The target, a cystatin domain-containing protein from Paramecium: MNITIIVLITILLIAQGKRHIIENKMHKKQQLEGGISWESPESFHNDEDYQKAIEKARHEFHQVCHLSVDITWVRVDKVGFQIVAGVMWWLEVELSDDKVYEMKVYQELEGTFKLVECSK

The starting binder, a nanobody (VHH) of 122 residues: QVQLVESGGGVVQPGRSLRLSCAASGFTFSKEAMGWYRQAPGKQRELVASIFGSRGRTNYADSVKGRFTISRDNSKNTMYLQMNSLKPEDTAVYYCATADGYSGPYSEYDHWGQGTQVTVSS

Predicted complex (target, then binder):
């Protein structure tokens, strides 16, 4: 077996090993994440952290969701949170284009909030 | 140096209660995300309950909601897991864990205890 074939087989085995490691890390991460506590938005009316999360999402969603400034905020339909190294807020938000968006706002340990994910 | 020590595990009959304790040293309790995890033989470690921030926001796995209660006493630097209505499926090694000083939306917990065994059998 020539050297070129051995190198190609080695590269393929390394790539397969990396894929397996990545898949294991994702699986382990999913198992270590906290469960999501889903509640109605009304349950969070007096929750200061929720209000800060909503304020951050309302401020940043055009940029993070790649939406025109003409698209406006209508209402939050569902709210959830999970405790990670901080709090991840999961928001189902209806916008003026009649679509529901999943938005994730990360509350850091030190109390800073950031909209980190937006999807349709 | 951060150190976490679990206690309170044991062998109990189904339907009984146990209270686990996690004594912590080397950090300030009130600012961290802390939690209880469990691992049954041959299974992956899973979250049971967690607590965050000075207000004590809590979060539970669906399988333990209504039966388990996480709490902490910041004056004693101790976190607790009150486990009621125990089932054979709750049999596992229980670990306490904390995340401190690390930021990111999917950060892993930095510090883990050695674990305490809980066995629920008739």
């Amino acid at each position: 077996m020539n050297i070129t074939i051995i190198v190609l087989i080695t590269i393929l085995l390394i790539a397969q090993g990396k894929r397996h490691i990545i898949e294991n890390k994702m699986h382990k991460k999913q198992q270590l994440e906290g469960g999501i506590s889903w509640e109605s938005p009304e349950s969070f009316h007096n929750d200061e952290d929720y209000q800060k999360a909503i304020e951050k999402a309302r401020h940043e969603f055009h940029q993070v969701c790649h939406l025109s400034v003409d698209i406006t905020w209508v209402r939050v339909d569902k709210v959830g949170f999970q405790i990670v190294a901080g709090v991840m807020w999961w928001l189902e938000v209806e916008l003026s284009d009649d679509k529901v968006y999943e938005m994730k706002v990360y509350q850091e340990l030190e109390g800073t909030f950031k909209l980190v994910e937006c999807s349709k | 140096q951060v150190q976490l020590v679990e206690s309170g595990g044991g062998v109990v009959q189904p339907g009984r209660s146990l209270r686990l304790s996690c004594a912590a040293s080397g950090f300030t309790f009130s600012k961290e995300a802390m939690g209880w995890y469990r691992q049954a033989p041959g299974k992956q470690r899973e979250l049971v309950a967690s607590i965050f921030g000075s207000r004590g926001r809590t979060n539970y796995a669906d399988s333990v909601k209504g039966r388990f209660t996480i709490s902490r006493d910041n004056s004693k630097n101790t976190m607790y897991l009150q486990m009621n209505s125990l089932k054979p499926e709750d049999t596992a090694v229980y670990y306490c864990a904390t995340a401190d000083g690390y930021s990111g939306p999917y950060s892993e917990y930095d510090h883990w205890g050695q674990g305490t065994q809980v066995t629920v059998s008739s």

The site centers on a largely hydrophobic stretch of the target, F81 to W89, where two strands meet in a turn formed by V84, A85 and G86. The target's acidic D47, E48 and D49 lie nearby, as do its Y106 and L109. Binder CDR2 spans the strands and the acidic patch, CDR3 meets the turn, and the framework rests against target L32 and G34.

Numbering is sequential along each chain and follows no antibody scheme. All structures and binding effects described here are computed, and none is measured. Each mutant is made from, and compared with, the best design so far, called the parent.

## Mutant 1: R57T, P105L, Y106W

In CDR2, binder R57 forms salt bridges with target D47 and D49 and lies against F81 and W89. In CDR3, P105 contacts target Y106, while the binder's own Y106 grazes target K29 and E117. Predicted binding is much weaker, and the model finds no reliable pose. Threonine lacks arginine's charge and reach, a plausible cause, although the three effects cannot be separated.

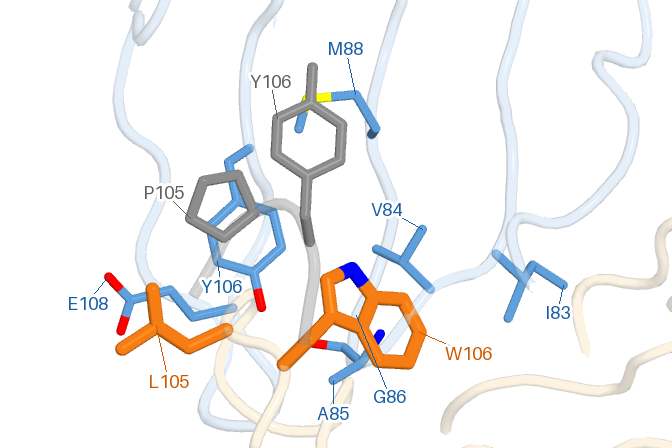
Binder Y106W and P105L are laid onto the parent's pose near target V84, M88 and Y106, with old side chains gray, new ones orange and target residues blue. Each close-up shows one of several predicted models, with close polar atoms joined by dashes; the discussion ignores those that don't recur across predictions.

## Mutant 2: Y109N

Binder Y109, in CDR3, rests against target V84. Asparagine is disfavored by the calculation. The pose becomes uncertain, probably because a small polar amide covers valine poorly compared with an aromatic ring.

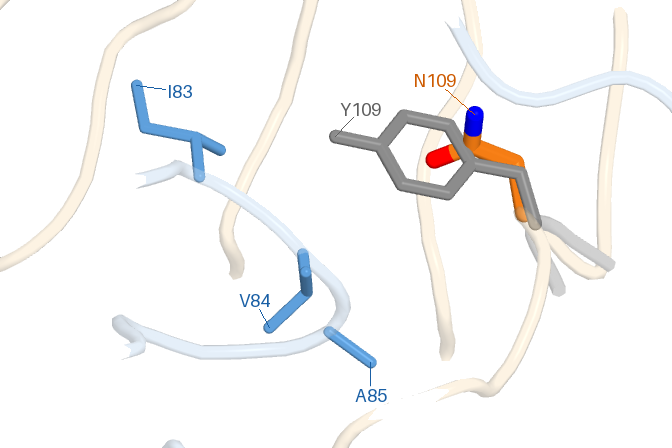
Binder Y109N is shown with target I83, V84 and A85.

## Mutant 3: Y106N

This mutation replaces binder Y106, which only brushes target K29 and E117. Predicted binding is essentially unchanged, and the parent is retained. The asparagine makes glancing contact with target L32, and binder A33 now meets target A85. The ring at 106 appears to contribute little in this parent.

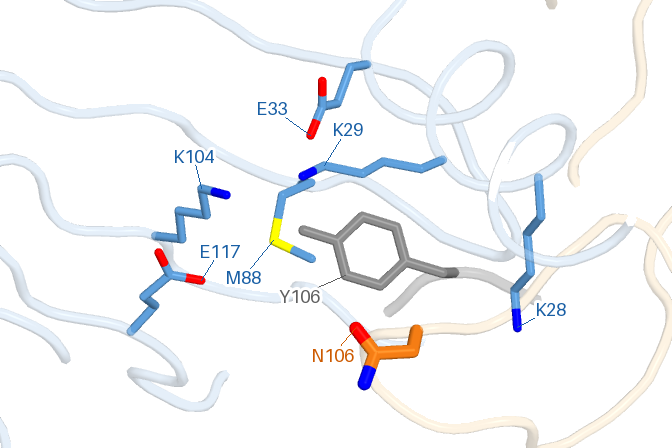
Binder Y106N is shown with target K29, M88 and E117.

## Mutant 4: A33V

Binder A33, in CDR1, lightly touches target I83 through G86 and L109. The calculation has no clear preference, so alanine stays. Valine contacts target L32 and A85, but the pose shifts. Binder A99 trades target A85 for L32, binder Y109 loses target V84 while P105 gains it, and framework Y37 reaches target Q30. The gains and losses seem to cancel.

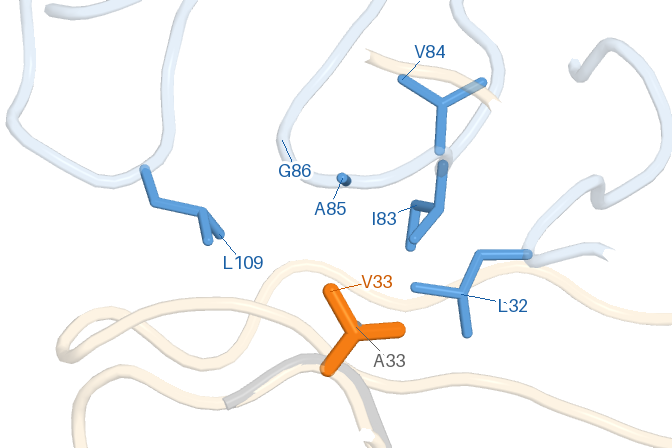
Binder A33V is shown near target L32 and A85, with the parent laid onto the new pose.

## Mutant 5: E32Y, A99S, Y106F

Binder E32, in CDR1, has no consistent partner. In CDR3, A99 sits against target A85, and Y106 grazes target K29 and E117. By the model, this mutant is less likely to bind, and it cannot be placed reliably. Since position 106 tolerates asparagine, suspicion falls on the bulky ring at 32 or the hydroxyl beside target A85, but neither is tested alone.

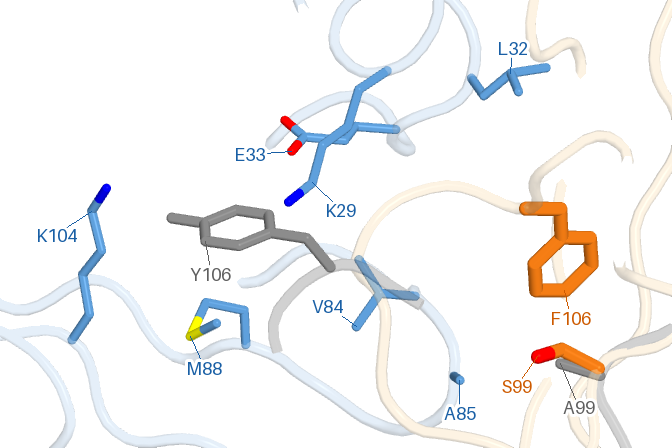
Binder Y106F and A99S are laid onto the parent's pose near target K29, A85 and M88.

## Mutant 6: N59D

Binder N59, in CDR2, hydrogen-bonds to target S37 and the backbone of G35, and contacts F81 and I83. The mutation is strongly disfavored by the calculation, leaving no dependable pose. Aspartate has nearly the same shape, but its side chain cannot donate a hydrogen bond. It probably also pays a penalty for burying charge beside hydrophobic residues.

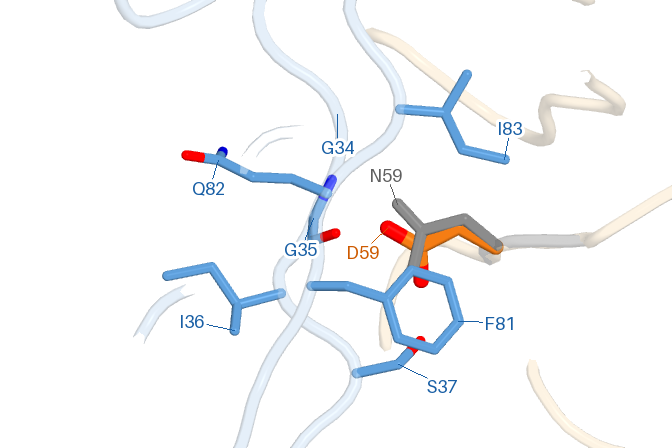
Binder N59D is laid onto the parent's pose near target G35, S37, F81 and I83.

## Mutant 7: R55G, A99I, P105S

Binder R55, in CDR2, forms a salt bridge with target E48, while A99 and P105 contact target A85 and Y106, respectively. Predicted binding is far weaker, and the geometry is unresolved. A lost charge pair, crowding at the target's turn and a looser CDR3 could each contribute.

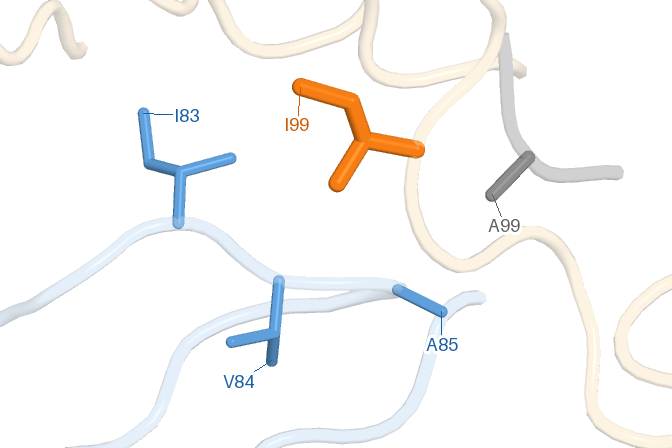
Binder A99I is laid onto the parent's pose near target I83, V84 and A85.

## Mutant 8: R57K

Lysine replaces the binder arginine that pairs with target D47 and D49 and lies against F81 and W89. The mutant is less likely to bind, by the model, and has no trustworthy pose. Positive charge alone appears insufficient. Arginine's flat guanidinium group can bridge carboxylates and stack on aromatic rings in ways that lysine's amine cannot easily copy.

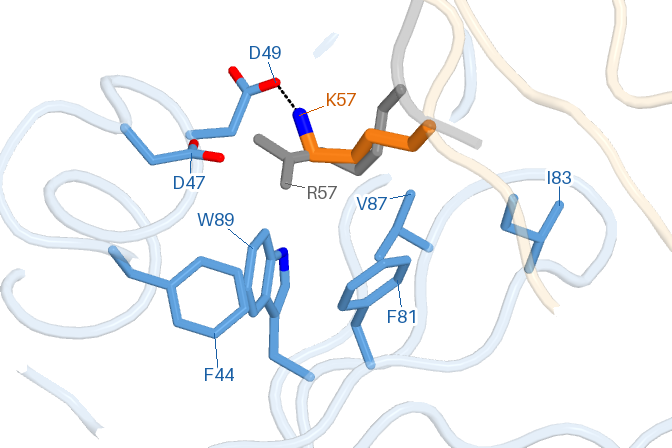
Binder R57K is shown with target D47, D49, F81 and W89.

## Mutant 9: Y106E

An acid replaces binder Y106, at the fringe of target K29 and E117. Predicted binding stays about level, and the starting design remains the parent. The glutamate only skims target K25. As with asparagine, this tolerance suggests a peripheral position.

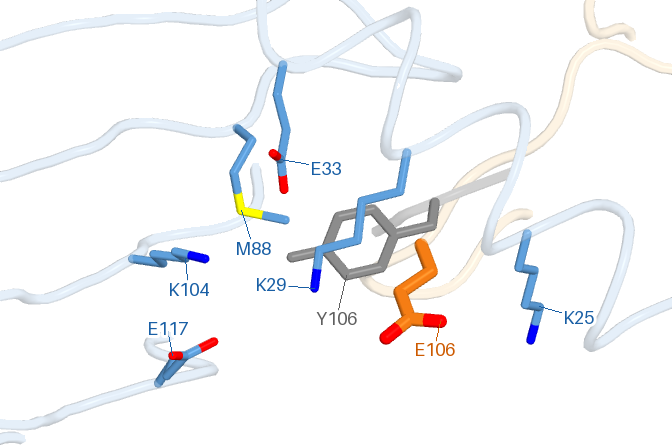
Binder Y106E is shown with target K25, K29 and E117.

## Mutant 10: G101P, S103G, Y109F

In CDR3, G101 grazes target L109, S103 grazes target Y106, and Y109 rests on target V84. The calculation favors the combination, which becomes the parent.

Binder P101 now presses against target L109, G103 has no regular partner, and F109 keeps the V84 contact. Elsewhere, binder A33 gains target A85, R57 gains target V87, and binder Y106 hydrogen-bonds to target E117, while N59 loses target I83. Proline may stiffen the loop while adding nonpolar contact, but no single mutation can be credited.

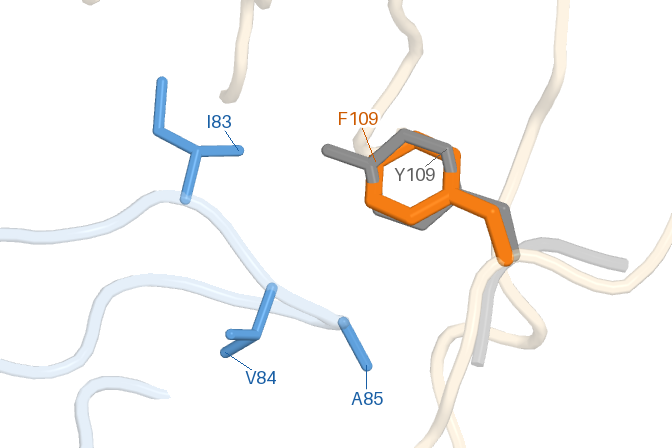
Binder Y109F is shown with target I83, V84 and A85.

## Mutant 11: R55M, D100A, S107F

Binder R55 pairs with target E48. In CDR3, D100 lightly touches target A85, and S107 brushes V84 and A85. The model rates this mutant much less likely to bind and gives no reliable arrangement. Losing the salt bridge or forcing a large ring against the turn could be responsible, and an effect of D100A on loop shape is also possible.

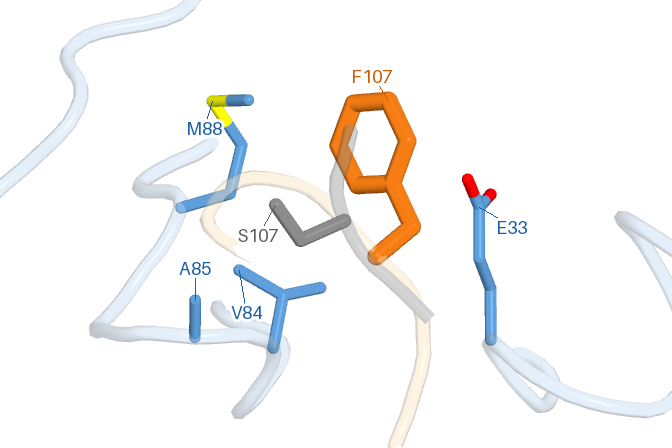
Binder S107F is laid onto the parent's pose near target V84, A85 and M88.

## Mutant 12: E32R

This mutation reverses the charge of binder E32, which in the current parent just reaches target L109. Predicted binding is stronger, and E32R is carried forward. Arginine makes the same marginal contact, so the contacts do not explain the gain. A better long-range match to the site's acidic residues is one possibility.

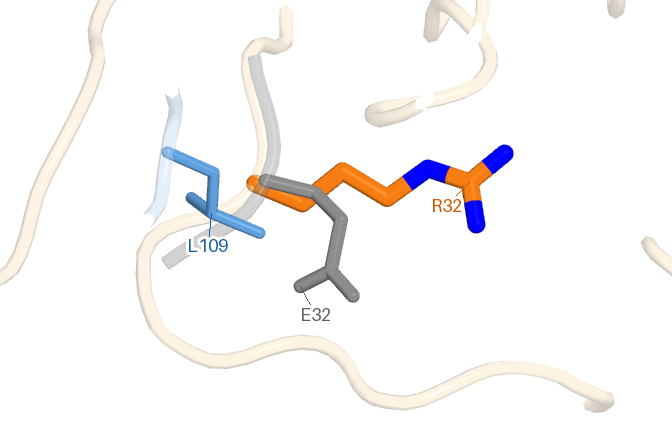
Binder E32R is shown with target L109.

## Mutant 13: A33I

Binder A33 now sits against target A85. Isoleucine is heavily disfavored by the calculation, with no convincing pose. Space here seems limited: valine shifts the pose of the earlier parent, and the larger isoleucine may not fit in this one.

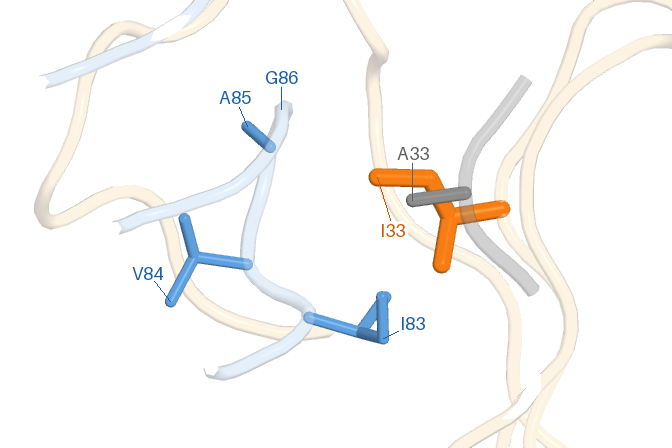
Binder A33I is shown with target I83, V84, A85 and G86.

## Mutant 14: A99V

Binder A99 also contacts target A85. With valine, the design is more likely to bind, by the model, and it becomes the parent. V99 keeps that contact, and binder S107 gains a hydrogen bond to the A85 backbone, although binder A33 and F109 lose target A85 and V84, respectively. A modestly larger side chain may fill the space better and settle CDR3 against the turn.

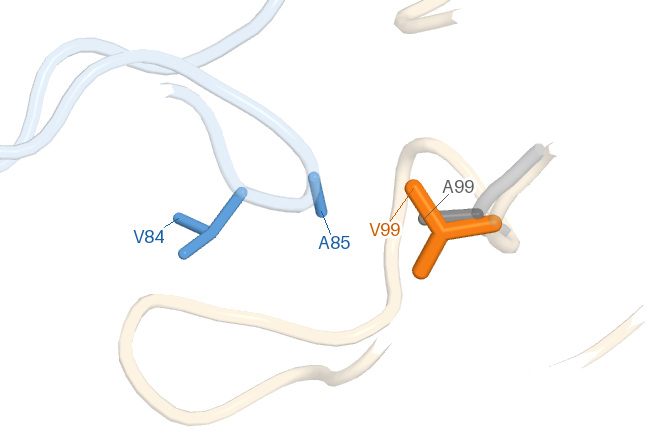
Binder A99V is shown with target V84 and A85.

## Mutant 15: F29V, V99G, Y102E

Binder F29, in CDR1, has no persistent target contact. In CDR3, V99 meets target A85, and Y102 both lies against and hydrogen-bonds to target E110. Predicted binding is weaker, so the parent stands.

None of the new residues holds a contact, and binder S107 loses its hydrogen bond. Binder A33, N59 and E108 gain contacts with target A85, I83 and L32, respectively, without making up the loss. Glycine probably leaves a gap and glutamate may repel target E110, while F29V could disturb CDR1 from within.

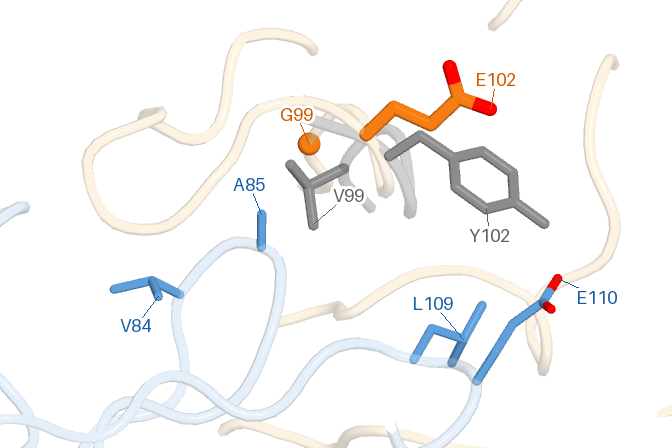
Binder Y102E and V99G are shown with target V84, A85, L109 and E110.

## Mutant 16: S107D

Binder S107 hydrogen-bonds to the backbone of target A85. The calculation disfavors aspartate, and serine is kept. D107 loses the bond and only grazes target V84. A new salt bridge from binder R55 to target D49 does not compensate, suggesting that a small neutral hydroxyl suits this nonpolar turn better than a carboxylate.

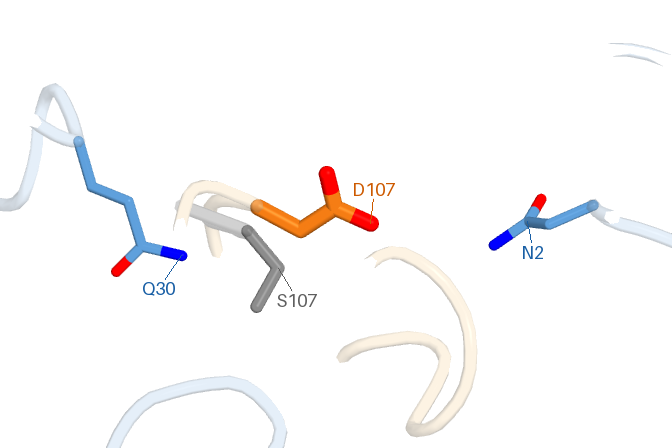
Binder S107D is shown with target N2 and Q30, with the parent laid onto the new pose.

## The final design

The best design is mutant 14, which carries E32R, A99V, G101P, S103G and Y109F: QVQLVESGGGVVQPGRSLRLSCAASGFTFSKRAMGWYRQAPGKQRELVASIFGSRGRTNYADSVKGRFTISRDNSKNTMYLQMNSLKPEDTAVYYCATVDPYGGPYSEFDHWGQGTQVTVSS

Its predicted binding is much stronger than that of the starting design, although confidence in the modelled interface is only moderate.

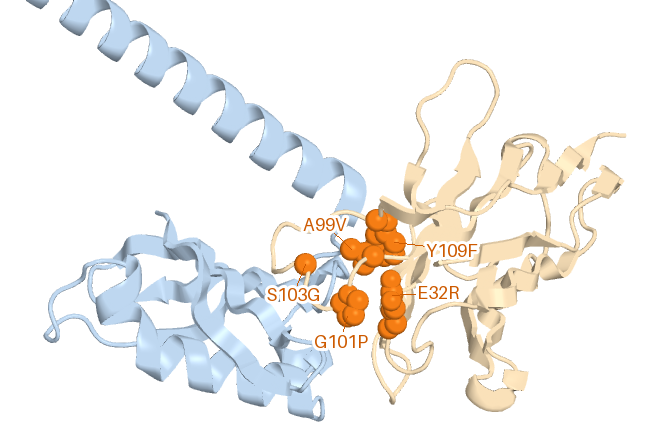
The final complex shows the target in pale blue and the binder in pale orange, with side chains that differ from the start as orange spheres.

## What the target wants

In CDR2, the predictions favor arginine at 57, which joins target D47 and D49 while lying against F81, V87 and W89. They also favor a neutral amide at 59, which in the final design bonds to the target backbone at G35 and F81. Even the conservative R57K and N59D are best avoided. Binder S50 and F52 cover target I83, though neither is varied, and R55 is replaced only in disfavored combinations.

In CDR3, the predictions favor a close fit around the target's turn: valine at 99, serine at 107 and an aromatic ring at 109, which ends up against target I83. Binder P101 and G103 are supported only as a set with F109. Binder Y102 and P105 contact target E110 and Y106, respectively, and are reasonable to keep, although neither is tested alone. Binder position 106 accepts polar replacements, at least in the starting design.

In CDR1, the calculation prefers arginine to glutamate at 32, and alanine to isoleucine at 33. Overall, it favors snug nonpolar packing and neutral hydrogen bonding along the target's hydrophobic stretch, and disfavors crowding the turn or placing acids at binder positions 59 and 107.